# Mutating a minibinder against a Bradyrhizobium repeat protein

The target was a tetratricopeptide repeat protein from Bradyrhizobium, possibly a single domain of it, and the binder was a helical miniprotein of 88 residues. All structures and binding outcomes described here were computed rather than measured.

Target sequence: MDPRKRRVGAASYERIRRFDLADQAYAQAIRLGGETVQILNDQGYSYMLRGNLSAARRKFEKAYSLDPGNPVIANNLELLNGSRRFIERPPNNQP

Starting binder: MSEEEREELLREFKEAIEETEERLEKSGLSPENREIVEESLEFMRFLYLVLKDPGKYPRLFRLLRGNLRGILEYRKEFVEEIFREEEE

Predicted starting complex, target first:
């Protein structure tokens, strides 16, 4: 099954997002200035819009390690946890 | 999006999610196809959670709102095809 076909109803949606061009831009930005929190966060959103939630999680986790306690990143990770499975809350003494 | 449209779409997402969960539990899918269906299910749950609380996810809701019904219909059809191919 063609990945582009799974987004057929979003043909104009795909044109608006330009995921292949975004990936090229991210790769160049990382080459020039490294994996910043801002780039990782934006990559996370890009993967969420594509439906690749595993890749999105990895980007947000890395962003969170660089900026711990960021409420937007934490909120997105909470959303991804809920969408994957209903995981019990970590112990209260979680660092 | 109107509240009536949002509530109708929430119901449709919930129904699709529950049906897919039930079929997945009863199916004999290959490991690869099981993972594919589980990823689609995760994405439908993701969209459902965003749609349920737009105020908590305002950026995602803005980015997704015009496409949610199209995405749901495509994902339902995609999952159905996987189950049909495995059952044949």

The site was a largely helical surface where the target's Y45, M48, L49, L53, L79 and L80 formed a hydrophobic patch, bordered by polar residues such as D42, N75, E78, S83 and R84. The starting binder covered it with helices 2 and 3 and the loop between them. In each round, a script mutated the best design so far, called the template, and the variant was compared with it.

## Round 1: Y57R and L64N

On this prediction, Y57R with L64N would make binding much weaker. The binder's loop residue Y57 had rested against target N75 and L79, and its L64, in helix 3, against target L49. The variant could not be placed reliably. Putting polar groups at two hydrophobic contacts was a plausible cause, though neither mutation was tested alone.

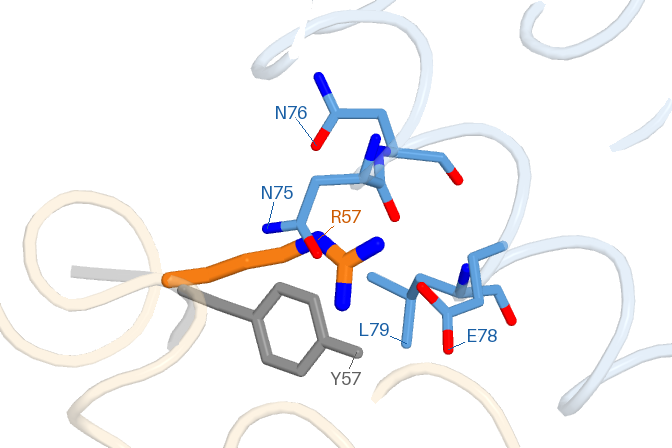
Y57R, overlaid on the earlier pose near target N75, N76, E78 and L79, with the old side chain gray, the new one orange and target residues blue. Throughout, dashed lines are the polar contacts of just the one model drawn; a bond that most other predictions lack is treated as absent in the text.

## Round 2: E42S, F43H and K56R

The modelled interface with E42S, F43H and K56R was likely worse than the template's. In binder helix 2, E42 had lain against target L53, S83 and R84, and F43 against G51 and L53. The binder's loop residue K56 had made a salt bridge to target E78 and a backbone hydrogen bond with N75. No dependable pose emerged. Arginine kept the charge, but serine and histidine may have covered target L53 poorly.

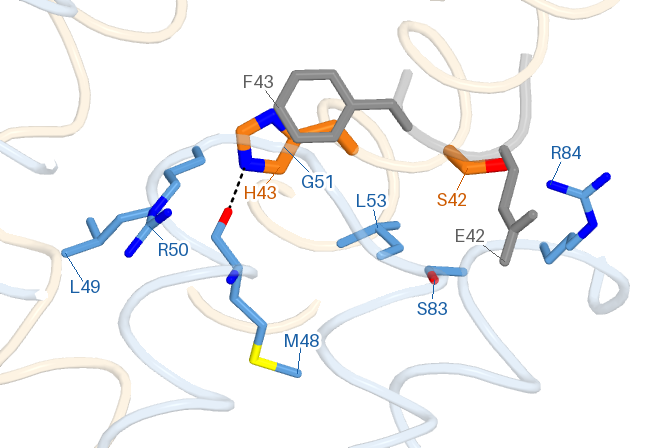
F43H and E42S near target G51, L53, S83 and R84.

## Round 3: L60Y

As a variant of the template, L60Y was predicted to be a far weaker binder. L60, in binder helix 3, had fitted against target Y45 and M48, and the variant had no convincing placement. This single mutation suggested a snug site with little room for a larger ring and its hydroxyl.

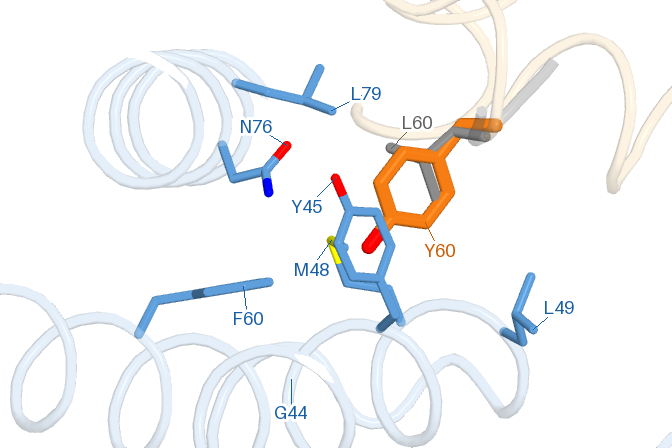
L60Y, overlaid on the earlier pose near target Y45, M48, L49 and L79.

## Round 4: F46I, N67I and R75Y

The predicted affinity of the F46I, N67I and R75Y variant was roughly maintained. In binder helix 2, I46 kept phenylalanine's contacts with target M48, L53, L79 and L80 and added S83, so an aromatic ring appeared dispensable. Binder loop position 67 made no lasting contact before or after, while position 75, in helix 4, went from grazing target R50 to resting on V8.

The pose shifted: binder F43 reached target V8 and G9, E42 gained a hydrogen bond to target S83, and K56 lost its bond to target N75. With no net gain, the starting design remained the template.

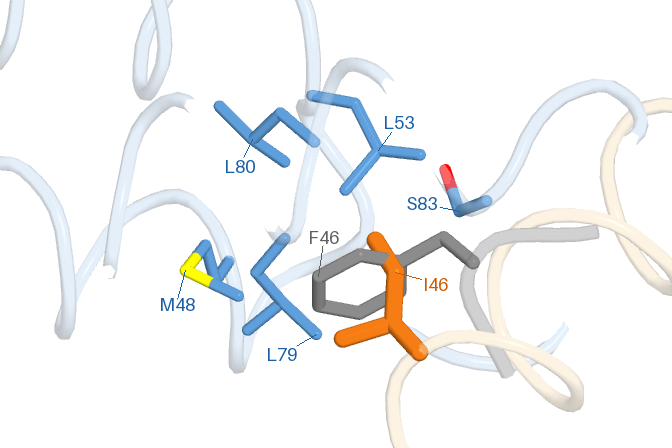
F46I among target M48, L53, L79, L80 and S83.

## Round 5: L49R and L63F

Together, L49R and L63F would be expected to weaken binding greatly. The binder's L49, in helix 2, had covered target L79, G82 and S83, while its L63, in helix 3, had met the target's own L49. The position of the variant was uncertain. A charge on a nonpolar surface, an oversized ring, or both could have been responsible.

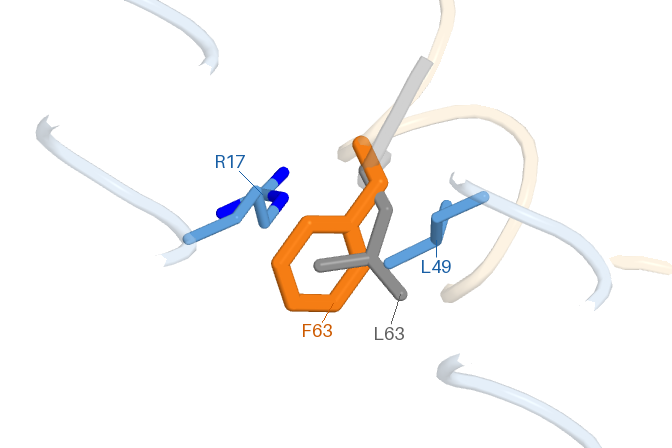
L63F, overlaid on the earlier pose near target R17 and L49.

## Round 6: L64F

With L64F, the predicted interface was likely better than the template's. This helix 3 position touched target L49 both before and after, while the pose shifted and binder K56 lost its hydrogen bond to target N75. The larger ring may have covered the leucine more fully, although the contacts alone did not explain the gain. The L64F design became the template.

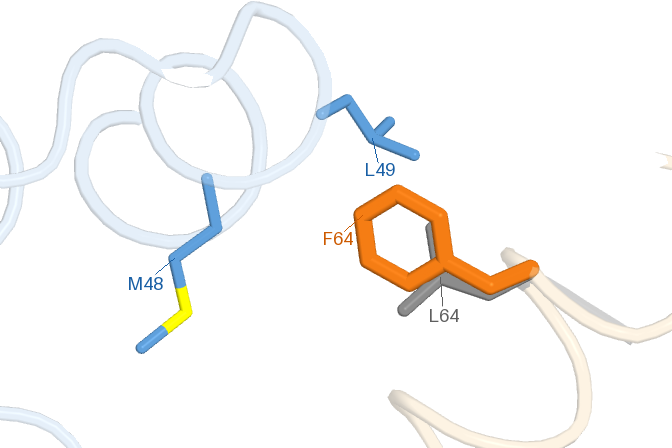
L64F beside target M48 and L49, with the old binder overlaid on the new pose.

## Round 7: R59F

R59F was modelled as about as effective a binder as the template. In binder helix 3, R59 had formed a salt bridge with target D42 and leaned on Y45. Phenylalanine kept only the Y45 contact, and binder K56 regained its bond to target N75. The salt bridge therefore seemed expendable, but the mutation was not carried forward.

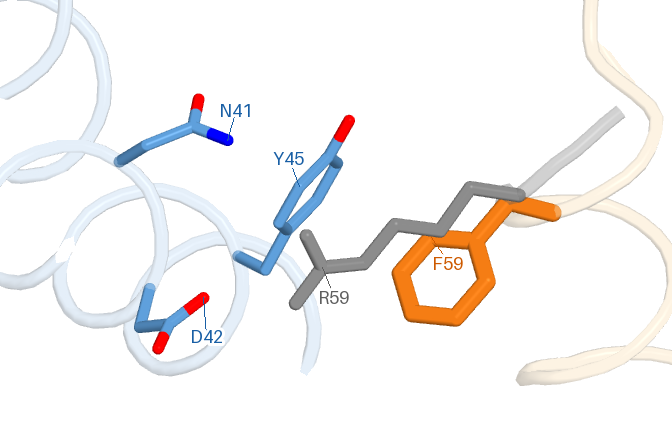
R59F near target N41, D42 and Y45.

## Round 8: E42L, Y74M and E77N

Computed affinity fell sharply for the E42L, Y74M and E77N variant. Binder L42 retained target R84 but lost L53 and S83. In helix 4, previously uninvolved position 74 reached target R15, and position 77 still made no lasting contact. Elsewhere, binder L49 met target F86, F64 met M48, and R75 hydrogen-bonded to the target's R50 backbone. These additions evidently did not compensate, perhaps because a carboxylate suited the neighborhood of target R84 better than leucine did.

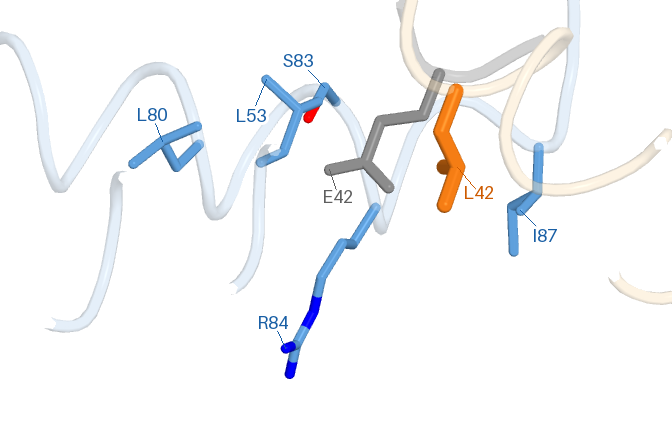
E42L near target L53, L80, S83, R84 and I87.

## Round 9: E42M, L49A and F64H

According to the prediction, E42M, L49A and F64H would make binding much weaker. The variant lacked a reliable pose. Methionine removed the charge beside target R84, alanine offered less surface to target L79, and histidine put a more polar ring against target L49. Any of these could have contributed.

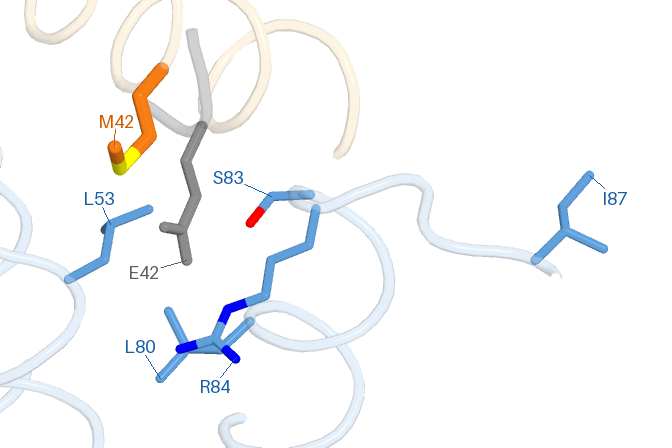
E42M near target L53, L80, S83, R84 and I87.

## Round 10: E21Q and L63F

The computed interface for E21Q with L63F was likely far worse than the template's. E21, in binder helix 1, had only brushed target F86, whereas L63 had sat directly on target L49. No trustworthy placement resulted. L63F had now appeared in two much poorer variants, suggesting that the ring fitted badly, though it was never isolated.

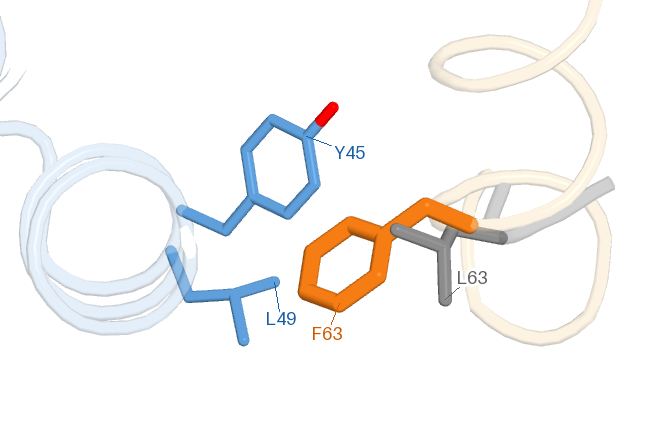
L63F near target Y45 and L49.

## Round 11: E42D

Relative to the template, E42D was a weaker binder in the model. Aspartate kept the charge and the contact with target R84 but no longer reached L53 or S83, and binder K56 recovered its bond to target N75. Since the side chain was only one methylene shorter, reach appeared to matter here, and charge alone was insufficient.

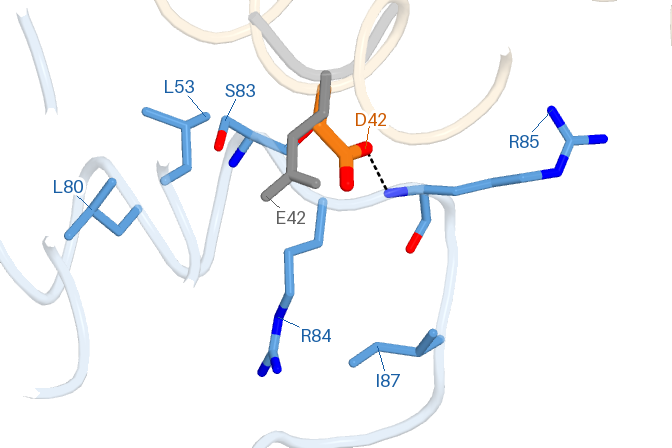
E42D near target L53, S83, R84 and R85.

## Round 12: F43L, Y57M and R59E

The F43L, Y57M and R59E variant's expected affinity decreased greatly. Its pose could not be established. The binder had lost the rings that lay against target G51 and L53 and against N75 and L79, and had acquired a negative charge near target D42. Poorer packing and repulsion were both reasonable explanations.

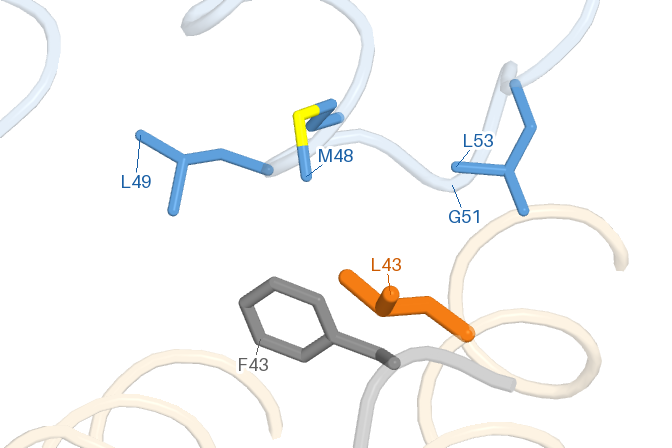
F43L near target M48, L49, G51 and L53.

## Round 13: E39K and R59K

On this prediction, E39K with R59K would strengthen binding. Position 39, in binder helix 2, had made no steady contact, and lysine there just reached target S54. Binder K59 stayed against target Y45 without the salt bridge to D42. The interface also spread onto the target's C-terminal loop, with binder I17 and Y48 meeting I87 and binder R45 meeting R85. That broader coverage may have supplied the gain, which could not be assigned to either mutation. Both entered the template.

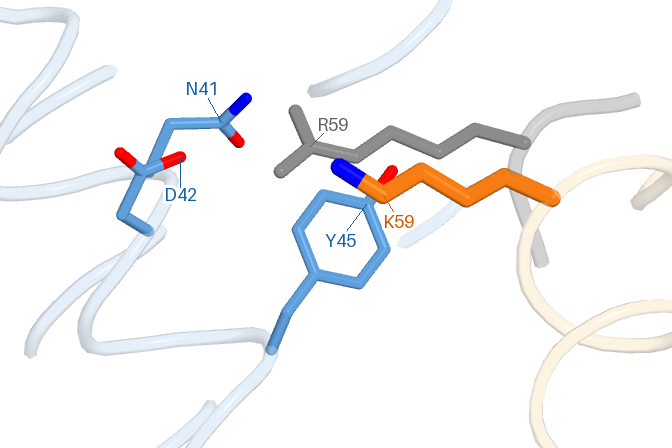
R59K near target N41, D42 and Y45.

## Round 14: I17W, E42L and F43V

I17W, E42L and F43V gave a predicted interface likely much poorer than the template's. The binder could not be positioned with confidence. Tryptophan may have crowded target I87, where I17 of helix 1 had rested, while the two helix 2 mutations altered both side chains that had flanked F46 over target L53.

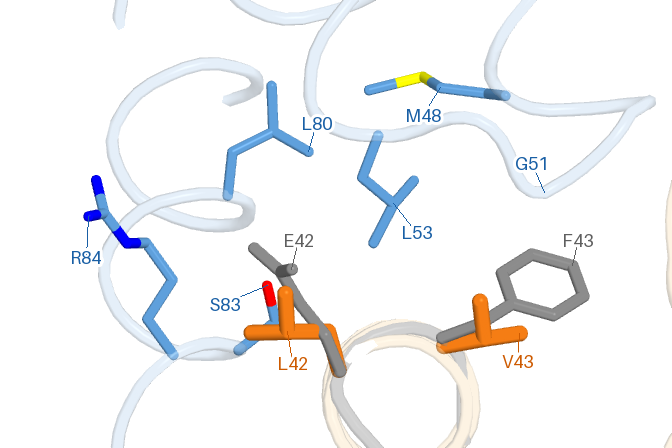
E42L and F43V, overlaid on the earlier pose near target G51, L53, S83 and R84.

## Round 15: E18D and R45Q

The variant carrying E18D and R45Q was predicted to bind about as well as the template. In binder helix 1, position 18 lost a faint contact with target E88. In helix 2, R45 had hydrogen-bonded to the backbone of target S83 and R85 and lain against those residues and F86, whereas glutamine kept only the packing on S83 and F86. Binder E38 replaced I17 and Y48 against target I87. This edge seemed to accept alternative arrangements, and the template was unchanged.

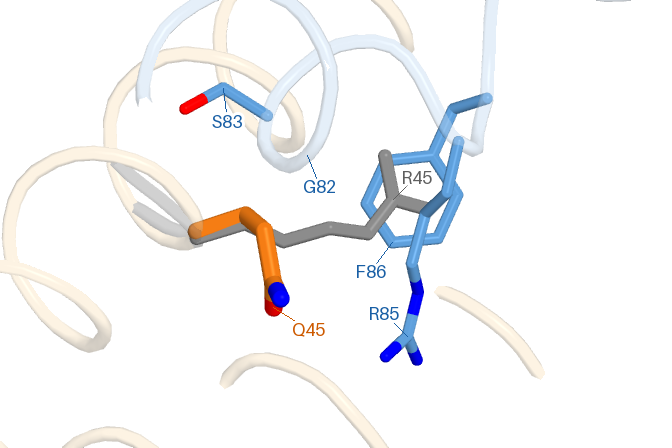
R45Q near target G82, S83, R85 and F86, with the old binder overlaid on the new pose.

## Round 16: I17V, D53N and E88Q

Predicted affinity increased for the I17V, D53N and E88Q variant. The binder's smaller V17 still touched target I87, and its K56 regained the hydrogen bond to target N75. Binder loop positions 53 and 88 each shed a negative charge but made no lasting target contact before or after. The contacts left the gain largely unexplained, since the K56 bond had also returned in variants that did not improve. All three mutations were kept.

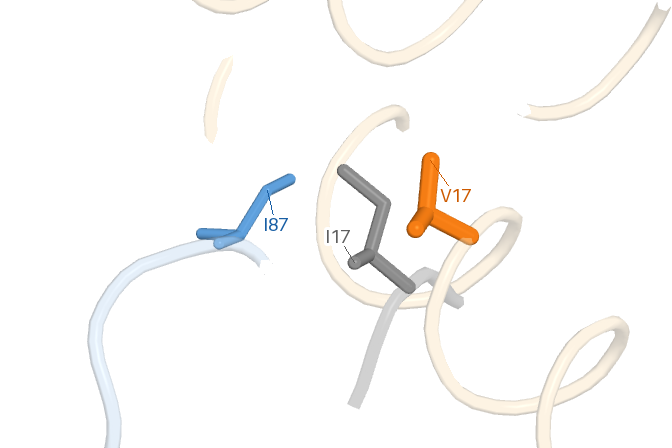
I17V beside target I87.

## The resulting design and the target's preferences

The best design overall combined I17V, E39K, D53N, R59K, L64F and E88Q. It had a confidently modelled interface and was predicted to bind far better than the starting design.

Final binder: MSEEEREELLREFKEAVEETEERLEKSGLSPENREIVEKSLEFMRFLYLVLKNPGKYPKLFRLFRGNLRGILEYRKEFVEEIFREEEQ

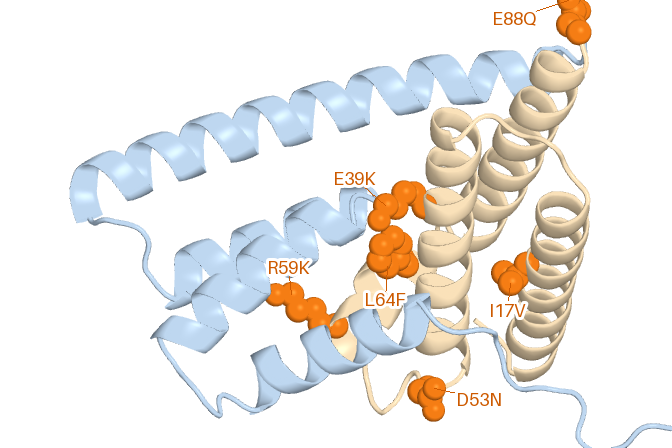
The final complex, with the target pale blue, the binder pale orange and side chains that differ from the start as orange spheres.

The predictions favored hydrophobic side chains of suitable size across the central patch. Binder F43 and F46 covered target L53, with F46 also reaching M48, L79 and L80, and isoleucine appeared tolerable at 46. Binder L49, V50 and Y57 surrounded target L79. In helix 3, the models preferred leucine to tyrosine at 60, against target Y45 and M48. Over target L49, they favored phenylalanine at 64 and, less certainly, leucine at 63.

At the rim, they favored glutamate at binder position 42 beside target R84, although its contacts with L53 and S83 did not persist in the final model. Binder K56 paired with target E78, K39 hydrogen-bonded to S54, and K14, V17 and Y48 lay against I87. Position 59 accepted arginine, lysine or phenylalanine against target Y45, with no apparent need for a salt bridge.

The clearest changes to avoid, on these predictions, were tyrosine at binder position 60 and aspartate at 42. Combined mutations also argued, more tentatively, against phenylalanine at 63, an uncharged residue at 42, an acid at 59, and smaller or more polar side chains at 43, 49, 57 and 64.